The target here is a clan AA aspartic protease from Actinomycetes, and the binder is an antibody Fv with a heavy chain (HC) and a light chain (LC). Every structure and every ranking below is computed by a predictive model; nothing has been tested at the bench.

Target sequence: MIRVGFTRSIEDNYEAIVLLDVESGDTIEFQRSLAHDPQDVALGMETYAIVRDGAAVHYGGLVRFDVQGDVLALELDSEAAGVLELPNLVELALDGAAAEIIEQHLPRIVAPTR
Starting antibody, numbered straight along each chain: VH: QVQLQESGPGLVKPSETLSLTCTVSGGFDENPAVQWGWIRQPPGKGLEWIGSIKYNRKPFYNPSLKSRVTISVDTSKNQFSLKMNSMTAADTAVYYCARIEYEFDDDDNGVLRVVIDYWGQGTLVTVSS VL: QSALTQPPSVSGAPGQRVAISCTGSSAYIGIPAAGHWYQQLPRTAPKLLIYGLKKRASGVPDRFSGSQSGTSASLVITGLQPEDEADYFCQSYDGRSKVFVFGTGTKVTVL

Predicted complex (target, then binder):
């Protein structure tokens, strides 16, 4: 059962969707900078990051996502799945208003860099 | 209701290692999503977060202290600990352990915030020769 | 780490209203992320007072409230009482770096 949170910080220059498993404490986050400076571009940080448990980080790698009813399906490419220690297909049972929060914010956060 | 108790020495010599322990009543297992943290307050000054840890996860540290801080968990004793190497007089402070929780505001478009909902009593650590 | 700026002190007579600002906070669509407030009575540990901008922690009197001015959070105390004399701190969290930031602290004096 997954709680979903959204955060946006102008001072810290990012926005994020946080998926929290309330029974295990595991998290998956999708983070994107609101604005990119030249240093971010030089470091390859101009796209979104997928962060697992606040520690494992992979930039990009979400092939697609889908929300059907109370289920979020994530498809990760093999590099992202390996780094994050996740299967290529992740299915998460959502709680509360999580689907609406995801649909409102996740497309923008994981949009291609262009 | 969660209660937190710090224990450890009140006096540390310069260059030595501070070791503090926090005992958590009610245990870690009731909410594995929360974080357990350490915060300090020099006498007459403000609050500084030292670091925090989720059960069975990698800790997070204040970047200014990271090189000399270690936080660990002993779930069999319902305890988490702080070790801080190379203590100096500037490290004299009251040290608090704390519980940190995610706050999801479903009424505010799912806004996520992170709050310290319980604090220990605090223990004064003086660094003096 | 970003600092959260608070006035060093405010004062009021019993029964008056005081307000404490917290500036430099993160925001969600114009709502300050630093809407958490802690009260620290003399020689005691801080305790949670206000969270999520306007929610009162258990046992907190309704004379304590949170409010917003633009992207700054404010703690408001109405009907000021002598026991409200304490230090007050706001707090935010940087979810990217996983770092907690406290405000500079405000001493409330009851005249």
């Amino acid at each position: 059962m997954i709680r979903v949170g959204f955060t946006r910080s102008i001072e810290d220059n990012y926005e994020a969707i946080v998926l929290l498993d309330v029974e295990s404490g595991d998290t998956i986050e999708f983070q994107r900078s609101l604005a990119h400076d030249p240093q971010d571009v030089a470091l390859g940080m101009e796209t979104y990051a997928i962060v697992r448990d606040g520690a494992a980080v992979h930039y990009g790698g979400l092939v697609r996502f889908d929300v059907q009813g109370d289920v979020l399906a994530l498809e990760l490419d093999s590099e992202a799945a390996g780094v994050l220690e996740l299967p290529n297909l992740v299915e998460l049972a959502l709680d509360g208003a999580a689907a609406e929060i995801i649909e409102q914010h996740l497309p923008r956060i994981v949009a291609p860099t262009r | 209701q969660v209660q937190l108790q710090e224990s450890g020495p009140g006096l540390v010599k310069p260059s030595e290692t501070l070791s503090l322990t926090c005992t958590v009543s009610g245990g870690f297992d009731e909410n594995p999503a929360v974080q357990w943290g350490w915060i300090r307050q020099p006498p007459g000054k403000g609050l500084e977060w030292i670091g925090s840890i989720k059960y069975n996860r990698k800790p997070f540290y204040n970047p200014s202290l990271k090189s000399r801080v270690t936080i660990s968990v002993d779930t069999s004793k319902n305890q988490f600990s702080l070790k801080m190497n190379s203590m100096t007089a500037a490290d004299t402070a009251v040290y608090y352990c704390a519980r940190i929780e995610y706050e999801f505001d479903d009424d505010d478009n799912g806004v996520l915030r992170v709050v310290i909902d319980y604090w220990g009593q605090g223990t004064l650590v003086t660094v003096s020769s | 780490q970003s600092a959260l700026t608070q006035p060093p002190s405010v004062s009021g007579a019993p029964g008056q209203r005081v307000a404490i600002s917290c500036t430099g906070s993160s925001a969600y669509i114009g709502i300050p992320a630093a809407g958490h407030w802690y009260q620290q009575l003399p020689r005691t540990a801080p305790k949670l007072l206000i969270y999520g901008l306007k929610k009162r922690a258990s046992g907190v009197p309704d004379r304590f409230s949170g409010s917003q001015s633009g992207t700054s959070a404010s703690l408001v105390i109405t009907g000021l009482q002598p026991e409200d004399e304490a230090d007050y701190f706001c707090q935010s969290y940087d979810g990217r770096s996983k770092v907690f930031v406290f405000g500079t602290g405000t001493k409330v004096t009851v005249l």

The site poses a mixed chemical problem. Greasy target residues such as Val4, Val18, Leu20 and Ile101 lie among charged ones: Arg3 and Arg8 on one side of the ledger, Glu11, Asp12, Asp26, Glu29 and Asp53 on the other. The strand around target Phe6 also offers its backbone for pairing. A binder has to bury grease, match charge and follow the strand at once. Each design below changes the template, the best design so far.

Q: What happens when three light-chain residues change together: Tyr28Asn and Arg96Ser, which shorten side chains, and Asp94Lys, which flips a charge? Tyr28 only grazes target Arg8. Asp94 sits against target Asp12, acid beside acid. Arg96 bonds to the backbone of target Asn13, stacks on Tyr14 and reaches Ser33.

A: The design ranks far worse, and the template stays as it is. The model no longer finds a confident pose, so there are no new contacts to read. Losing the long, charged Arg96 is a plausible contributor, but the three mutations can't be separated.

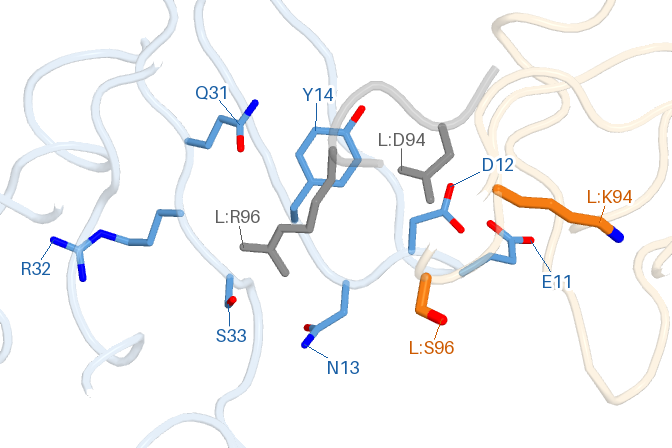
LC Arg96Ser and Asp94Lys laid onto the earlier pose (old side chains gray, new ones orange, target blue), near target Asp12, Asn13, Tyr14 and Ser33. In every panel, a dashed line is a polar contact in that particular model; a bond that most other predictions lack is treated as absent in the text.

Q: Can a ring replace a charge in the third heavy-chain loop? HC Asp106Tyr removes a salt bridge with target Arg3. LC Ile31Ser and Pro32Thr come along, at two first-loop positions with no steady contact.

A: This design ranks better, and all three mutations join the template. Tyr106 now packs on target Ile101. Thr32 hydrogen-bonds to target Thr7 and, through both backbone and side chain, to the backbone of Arg8. Thr32 probably helps because it brings a hydroxyl that proline lacks, though the gain belongs to the trio.

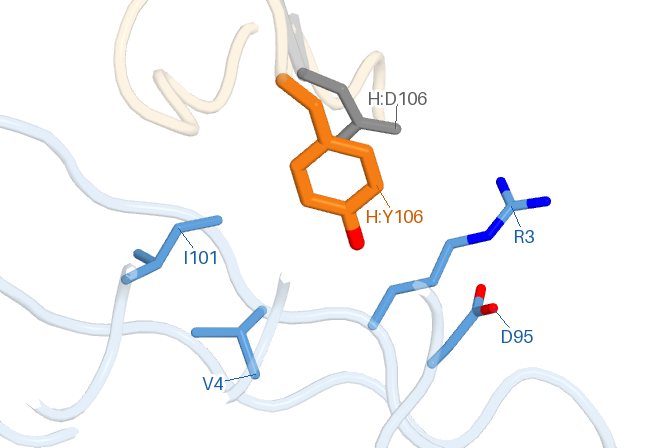
HC Asp106Tyr beside target Arg3, Val4, Asp95 and Ile101.

Q: Does the new tyrosine need its hydroxyl? HC Tyr106Phe keeps the ring that packs on target Ile101, while LC Arg96Ala strips away the side chain that touches Tyr14 and Ser33.

A: Predicted affinity falls sharply, the pose is lost, and the template is unchanged. Phenylalanine is a small change and Arg96Ala a drastic one, so the arginine looks the likelier culprit, but the pair leaves that open.

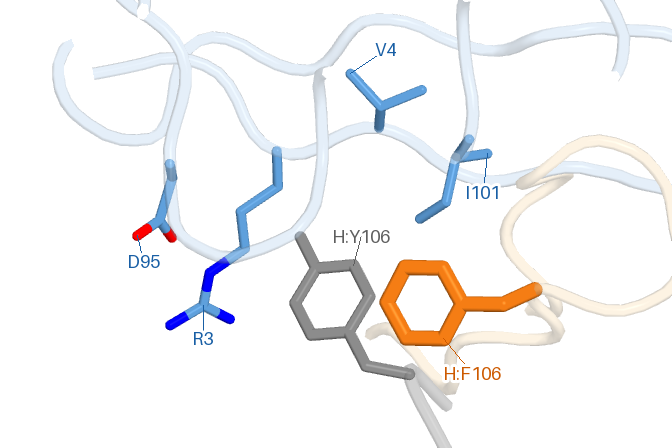
HC Tyr106Phe laid onto the earlier pose, near target Arg3, Val4, Asp95 and Ile101.

Q: How much freedom is there where the heavy chain pairs with the target strand? HC Gly110 and Leu112 both share backbone hydrogen bonds with target Phe6, and Leu112 also packs on Gly5 and Val18. The mutations are Gly110Ser and Leu112Ile.

A: The calculation strongly disfavors the pair, and neither is kept. No reliable interface remains to inspect. Isoleucine is as greasy as leucine, so any fault there would lie in shape rather than polarity; the added side chain at 110 is an equally fair suspect.

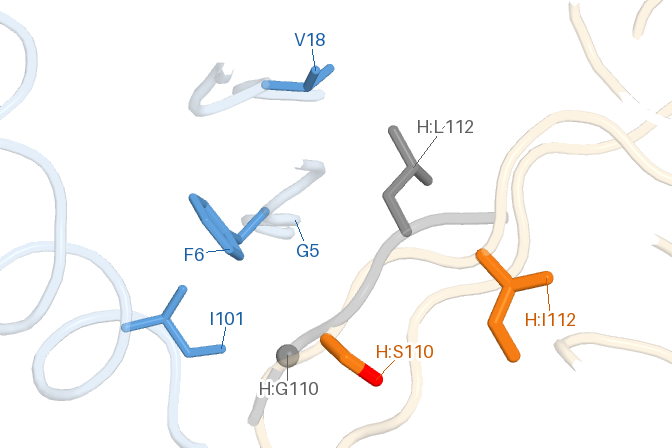
HC Leu112Ile and Gly110Ser laid onto the earlier pose, near target Gly5, Phe6, Val18 and Ile101.

Q: Would larger side chains fill more of the site? HC Ala33Met enlarges a small contact with target Leu20, HC Gly110His puts a ring at the strand-pairing glycine, and LC Thr32Gln lengthens the residue bonded to target Thr7 and Arg8.

A: The predicted effect is strongly negative, and the template stands. The modelled complex loses its definition. All three positions gain bulk, so crowding is a reasonable guess, without saying where.

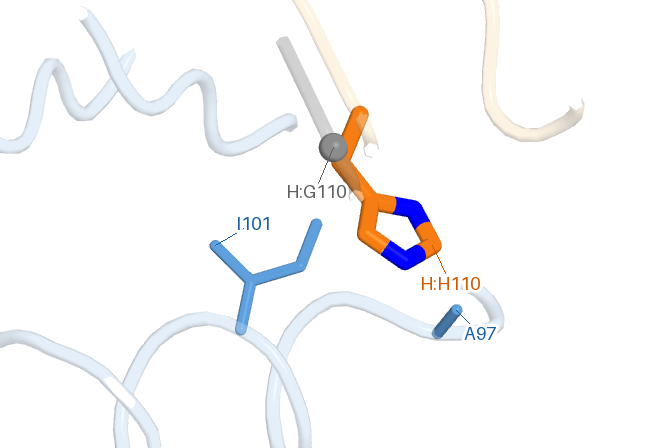
HC Gly110His near target Ala97 and Ile101.

Q: What do the second-loop cations contribute? HC Lys54 bonds to the backbone of target Gly25. HC Arg57 bonds to the backbone of Ser24 and forms salt bridges with Asp26 and Asp53. The mutations are Lys54Tyr and Arg57Gly.

A: This one ranks far worse and isn't carried forward. Again no confident pose emerges. Both positive charges vanish beside target acids, which may explain the fall, but the design can't say which loss matters more.

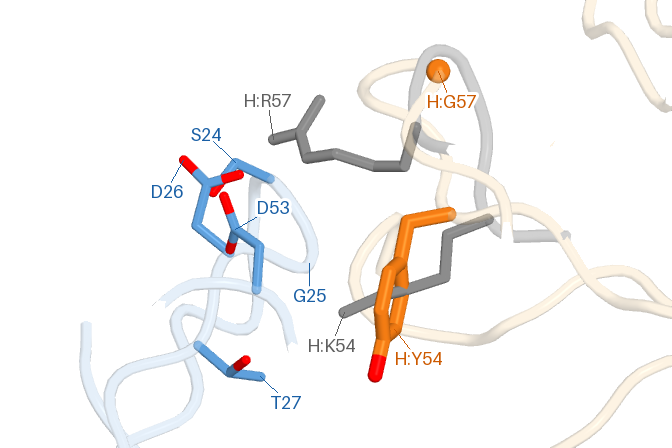
HC Arg57Gly and Lys54Tyr near target Ser24, Gly25, Asp26, Thr27 and Asp53.

Q: Can a flexible greasy chain stand in for an aromatic one? HC Phe104Met alters the residue packed on target Arg3, Val4, Gly5 and Leu20. LC Gly30Tyr changes a residue grazing Ile10, and LC Arg96Met removes the charge next to Tyr14 and Ser33.

A: Predicted affinity drops heavily, so the template remains. The binding pose dissolves in the model. Methionine keeps the grease at 104 but not the flat ring, and at 96 it loses the charge; either could hurt.

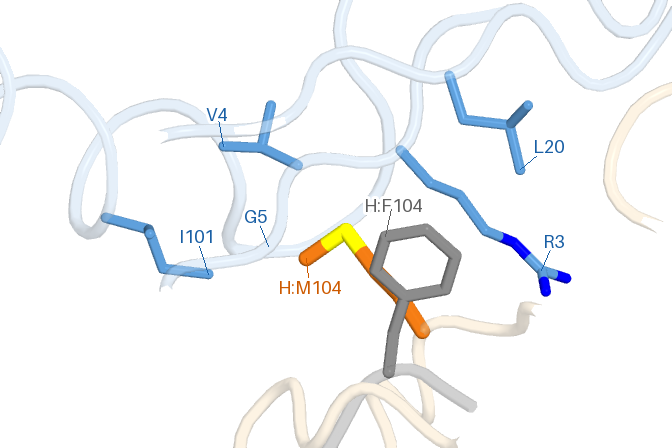
HC Phe104Met laid onto the earlier pose, near target Arg3, Val4, Gly5, Leu20 and Ile101.

Q: What if HC Arg57Gly returns with Lys54 left intact? Its partner this time is LC Asp94Lys, replacing the acid that sits against target Asp12.

A: The combination is predicted to be harmless: it ranks about level, and the template is kept. Gly57 touches nothing steadily, while Lys94 packs on Asp12. HC Phe60 picks up packing on target Asp53, which may offset part of the loss. Arg57's salt bridges therefore look less essential than they appear.

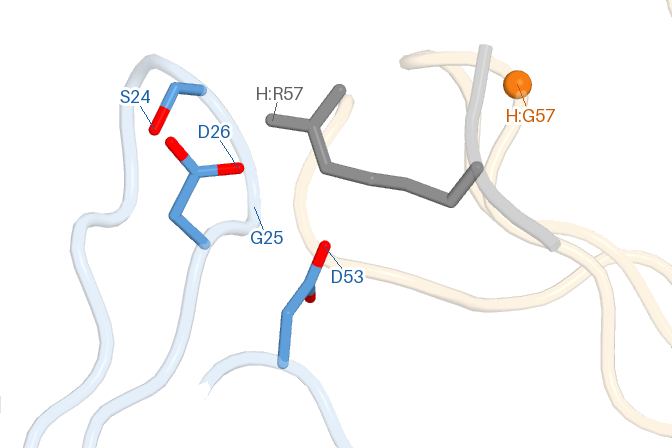
HC Arg57Gly near target Ser24, Gly25, Asp26 and Asp53.

Q: Could HC Gly110 accept asparagine? Gly110Asn is paired with LC Ile29His, at a position with no steady target contact.

A: The design ranks far worse, and the template holds. Yet Asn110 keeps the backbone bond to target Phe6 and even packs on Ile101, while His29 merely skims Glu11. The contacts don't explain the size of the fall.

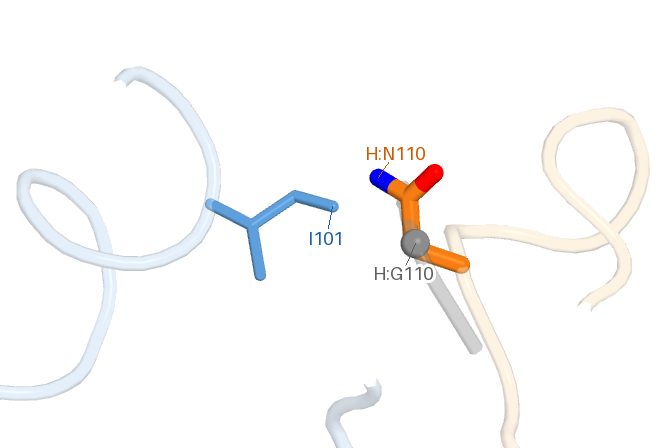
HC Gly110Asn near target Ile101.

Q: Is a positive charge needed opposite target Glu29? LC Lys98Tyr replaces the lysine that forms a salt bridge there, and LC Gly30Arg changes the residue brushing Ile10.

A: No real change is predicted, and neither mutation is adopted. Tyr98 hydrogen-bonds to target Glu29 and Gln31 and packs on Glu29 and Gly54; Arg30 finds no steady partner. Tyrosine's polar hydroxyl and ring seem a fair exchange for the salt bridge.

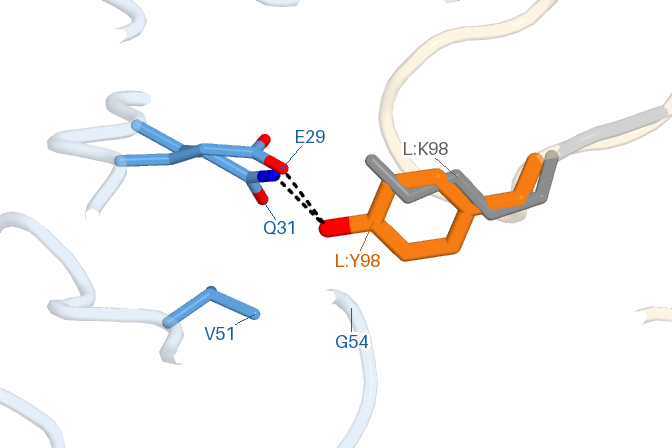
LC Lys98Tyr near target Glu29, Gln31, Val51 and Gly54.

Q: What does an aromatic residue do in place of LC Asp94, still set against target Asp12? Asp94Tyr arrives with HC Glu103Asn, at a position that touches nothing steadily.

A: Predicted affinity rises, and both mutations enter the template. Tyr94 packs on target Glu11 and Asp12, while Asn103 still makes no steady contact. Removing an acid from an acidic patch likely helps, with the ring adding surface.

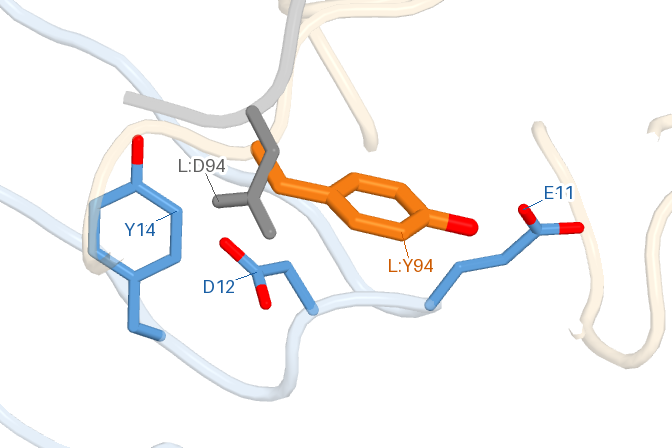
LC Asp94Tyr near target Glu11, Asp12 and Tyr14.

Q: How do three contact residues respond to simultaneous change? HC Tyr106Asn replaces a ring that packs on target Ile101 and bonds to Asp95 and the backbone of Val4. LC Arg96Val removes the side chain against Tyr14 and Ser33. LC Lys98Arg keeps the charge facing Glu29.

A: The trio is predicted to be very harmful and is dropped. The model offers no trustworthy pose. Lys98Arg preserves charge, so the lost ring and the lost Arg96 are stronger suspects.

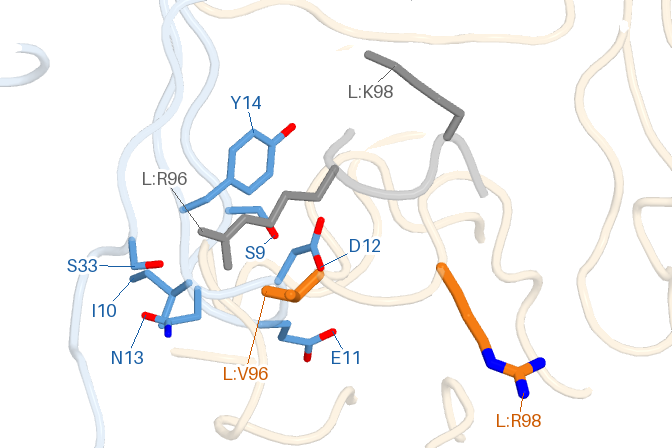
LC Arg96Val and Lys98Arg laid onto the earlier pose, near target Asp12, Asn13, Tyr14 and Ser33.

Q: Can the first light-chain loop use acids? In LC Gly30Glu and Ala33Asp, both old residues make backbone hydrogen bonds to target Arg8.

A: The calculation favors this design, and both mutations are carried forward. Asp33 hydrogen-bonds to target Ser9, while Glu30 only grazes Arg8 and Ile10. Nearby, LC Ala27 packs on Ile10 and Thr32 on Thr7. Asp33 probably helps by giving alanine's place a polar group, though the two mutations were not separated.

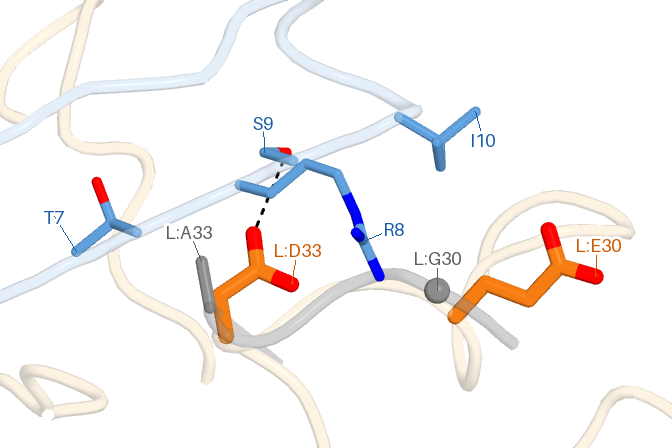
LC Ala33Asp and Gly30Glu near target Thr7, Arg8, Ser9 and Ile10.

Q: What if the ring at HC 104 disappears altogether? Phe104Gly removes the packing on target Arg3, Val4, Gly5 and Leu20, and LC Glu30Met swaps a grazing acid for a greasy chain.

A: The design ranks far worse, and the template survives intact. No confident pose is left. Emptying a greasy contact is the likelier cause, since Glu30 touches little.

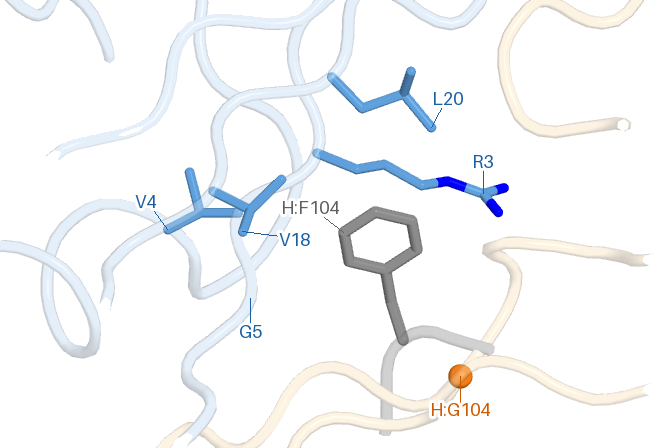
HC Phe104Gly laid onto the earlier pose, near target Arg3, Val4, Gly5, Val18 and Leu20.

The overall best is therefore the template with HC Glu103Asn and Asp106Tyr, and LC Gly30Glu, Ile31Ser, Pro32Thr, Ala33Asp and Asp94Tyr. It ranks far better than the starting antibody, with a confident predicted interface.

Final antibody: VH: QVQLQESGPGLVKPSETLSLTCTVSGGFDENPAVQWGWIRQPPGKGLEWIGSIKYNRKPFYNPSLKSRVTISVDTSKNQFSLKMNSMTAADTAVYYCARIEYNFDYDDNGVLRVVIDYWGQGTLVTVSS VL: QSALTQPPSVSGAPGQRVAISCTGSSAYIESTDAGHWYQQLPRTAPKLLIYGLKKRASGVPDRFSGSQSGTSASLVITGLQPEDEADYFCQSYYGRSKVFVFGTGTKVTVL

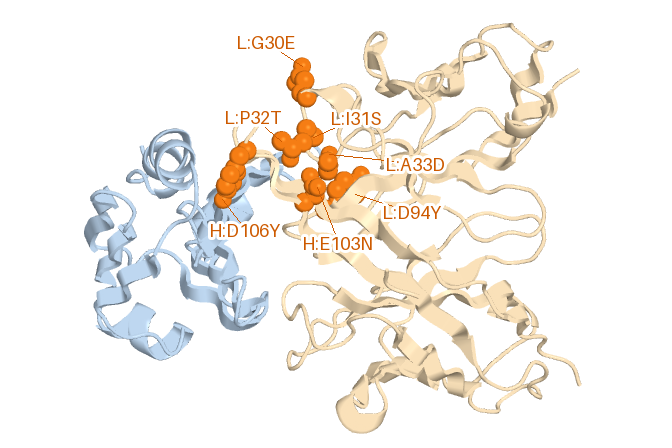
The whole final complex, target pale blue and binder pale orange, with side chains that differ from the start as orange spheres.

What does this target want from a binder? The predictions favor an aromatic residue at HC 104 against target Val4 and Leu20, and a tyrosine at HC 106 near Ile101. HC Gly110 is best left bare: serine, histidine and asparagine all accompany large falls, always with other mutations. Leu112 beside it is worth keeping, on thinner evidence. On the light chain, Arg96 deserves protection, since every design replacing it collapses, though never alone. Small polar residues suit LC 32 and 33, facing target Thr7, Arg8 and Ser9. At LC 94, tyrosine is preferred to an acid facing Asp12. Some charges look negotiable: HC Arg57 and LC Lys98 can each be replaced at little predicted cost in the right company, whereas HC Lys54 remains untested on its own. Above all, avoid trimming the greasy core or adding bulk where the strands pair.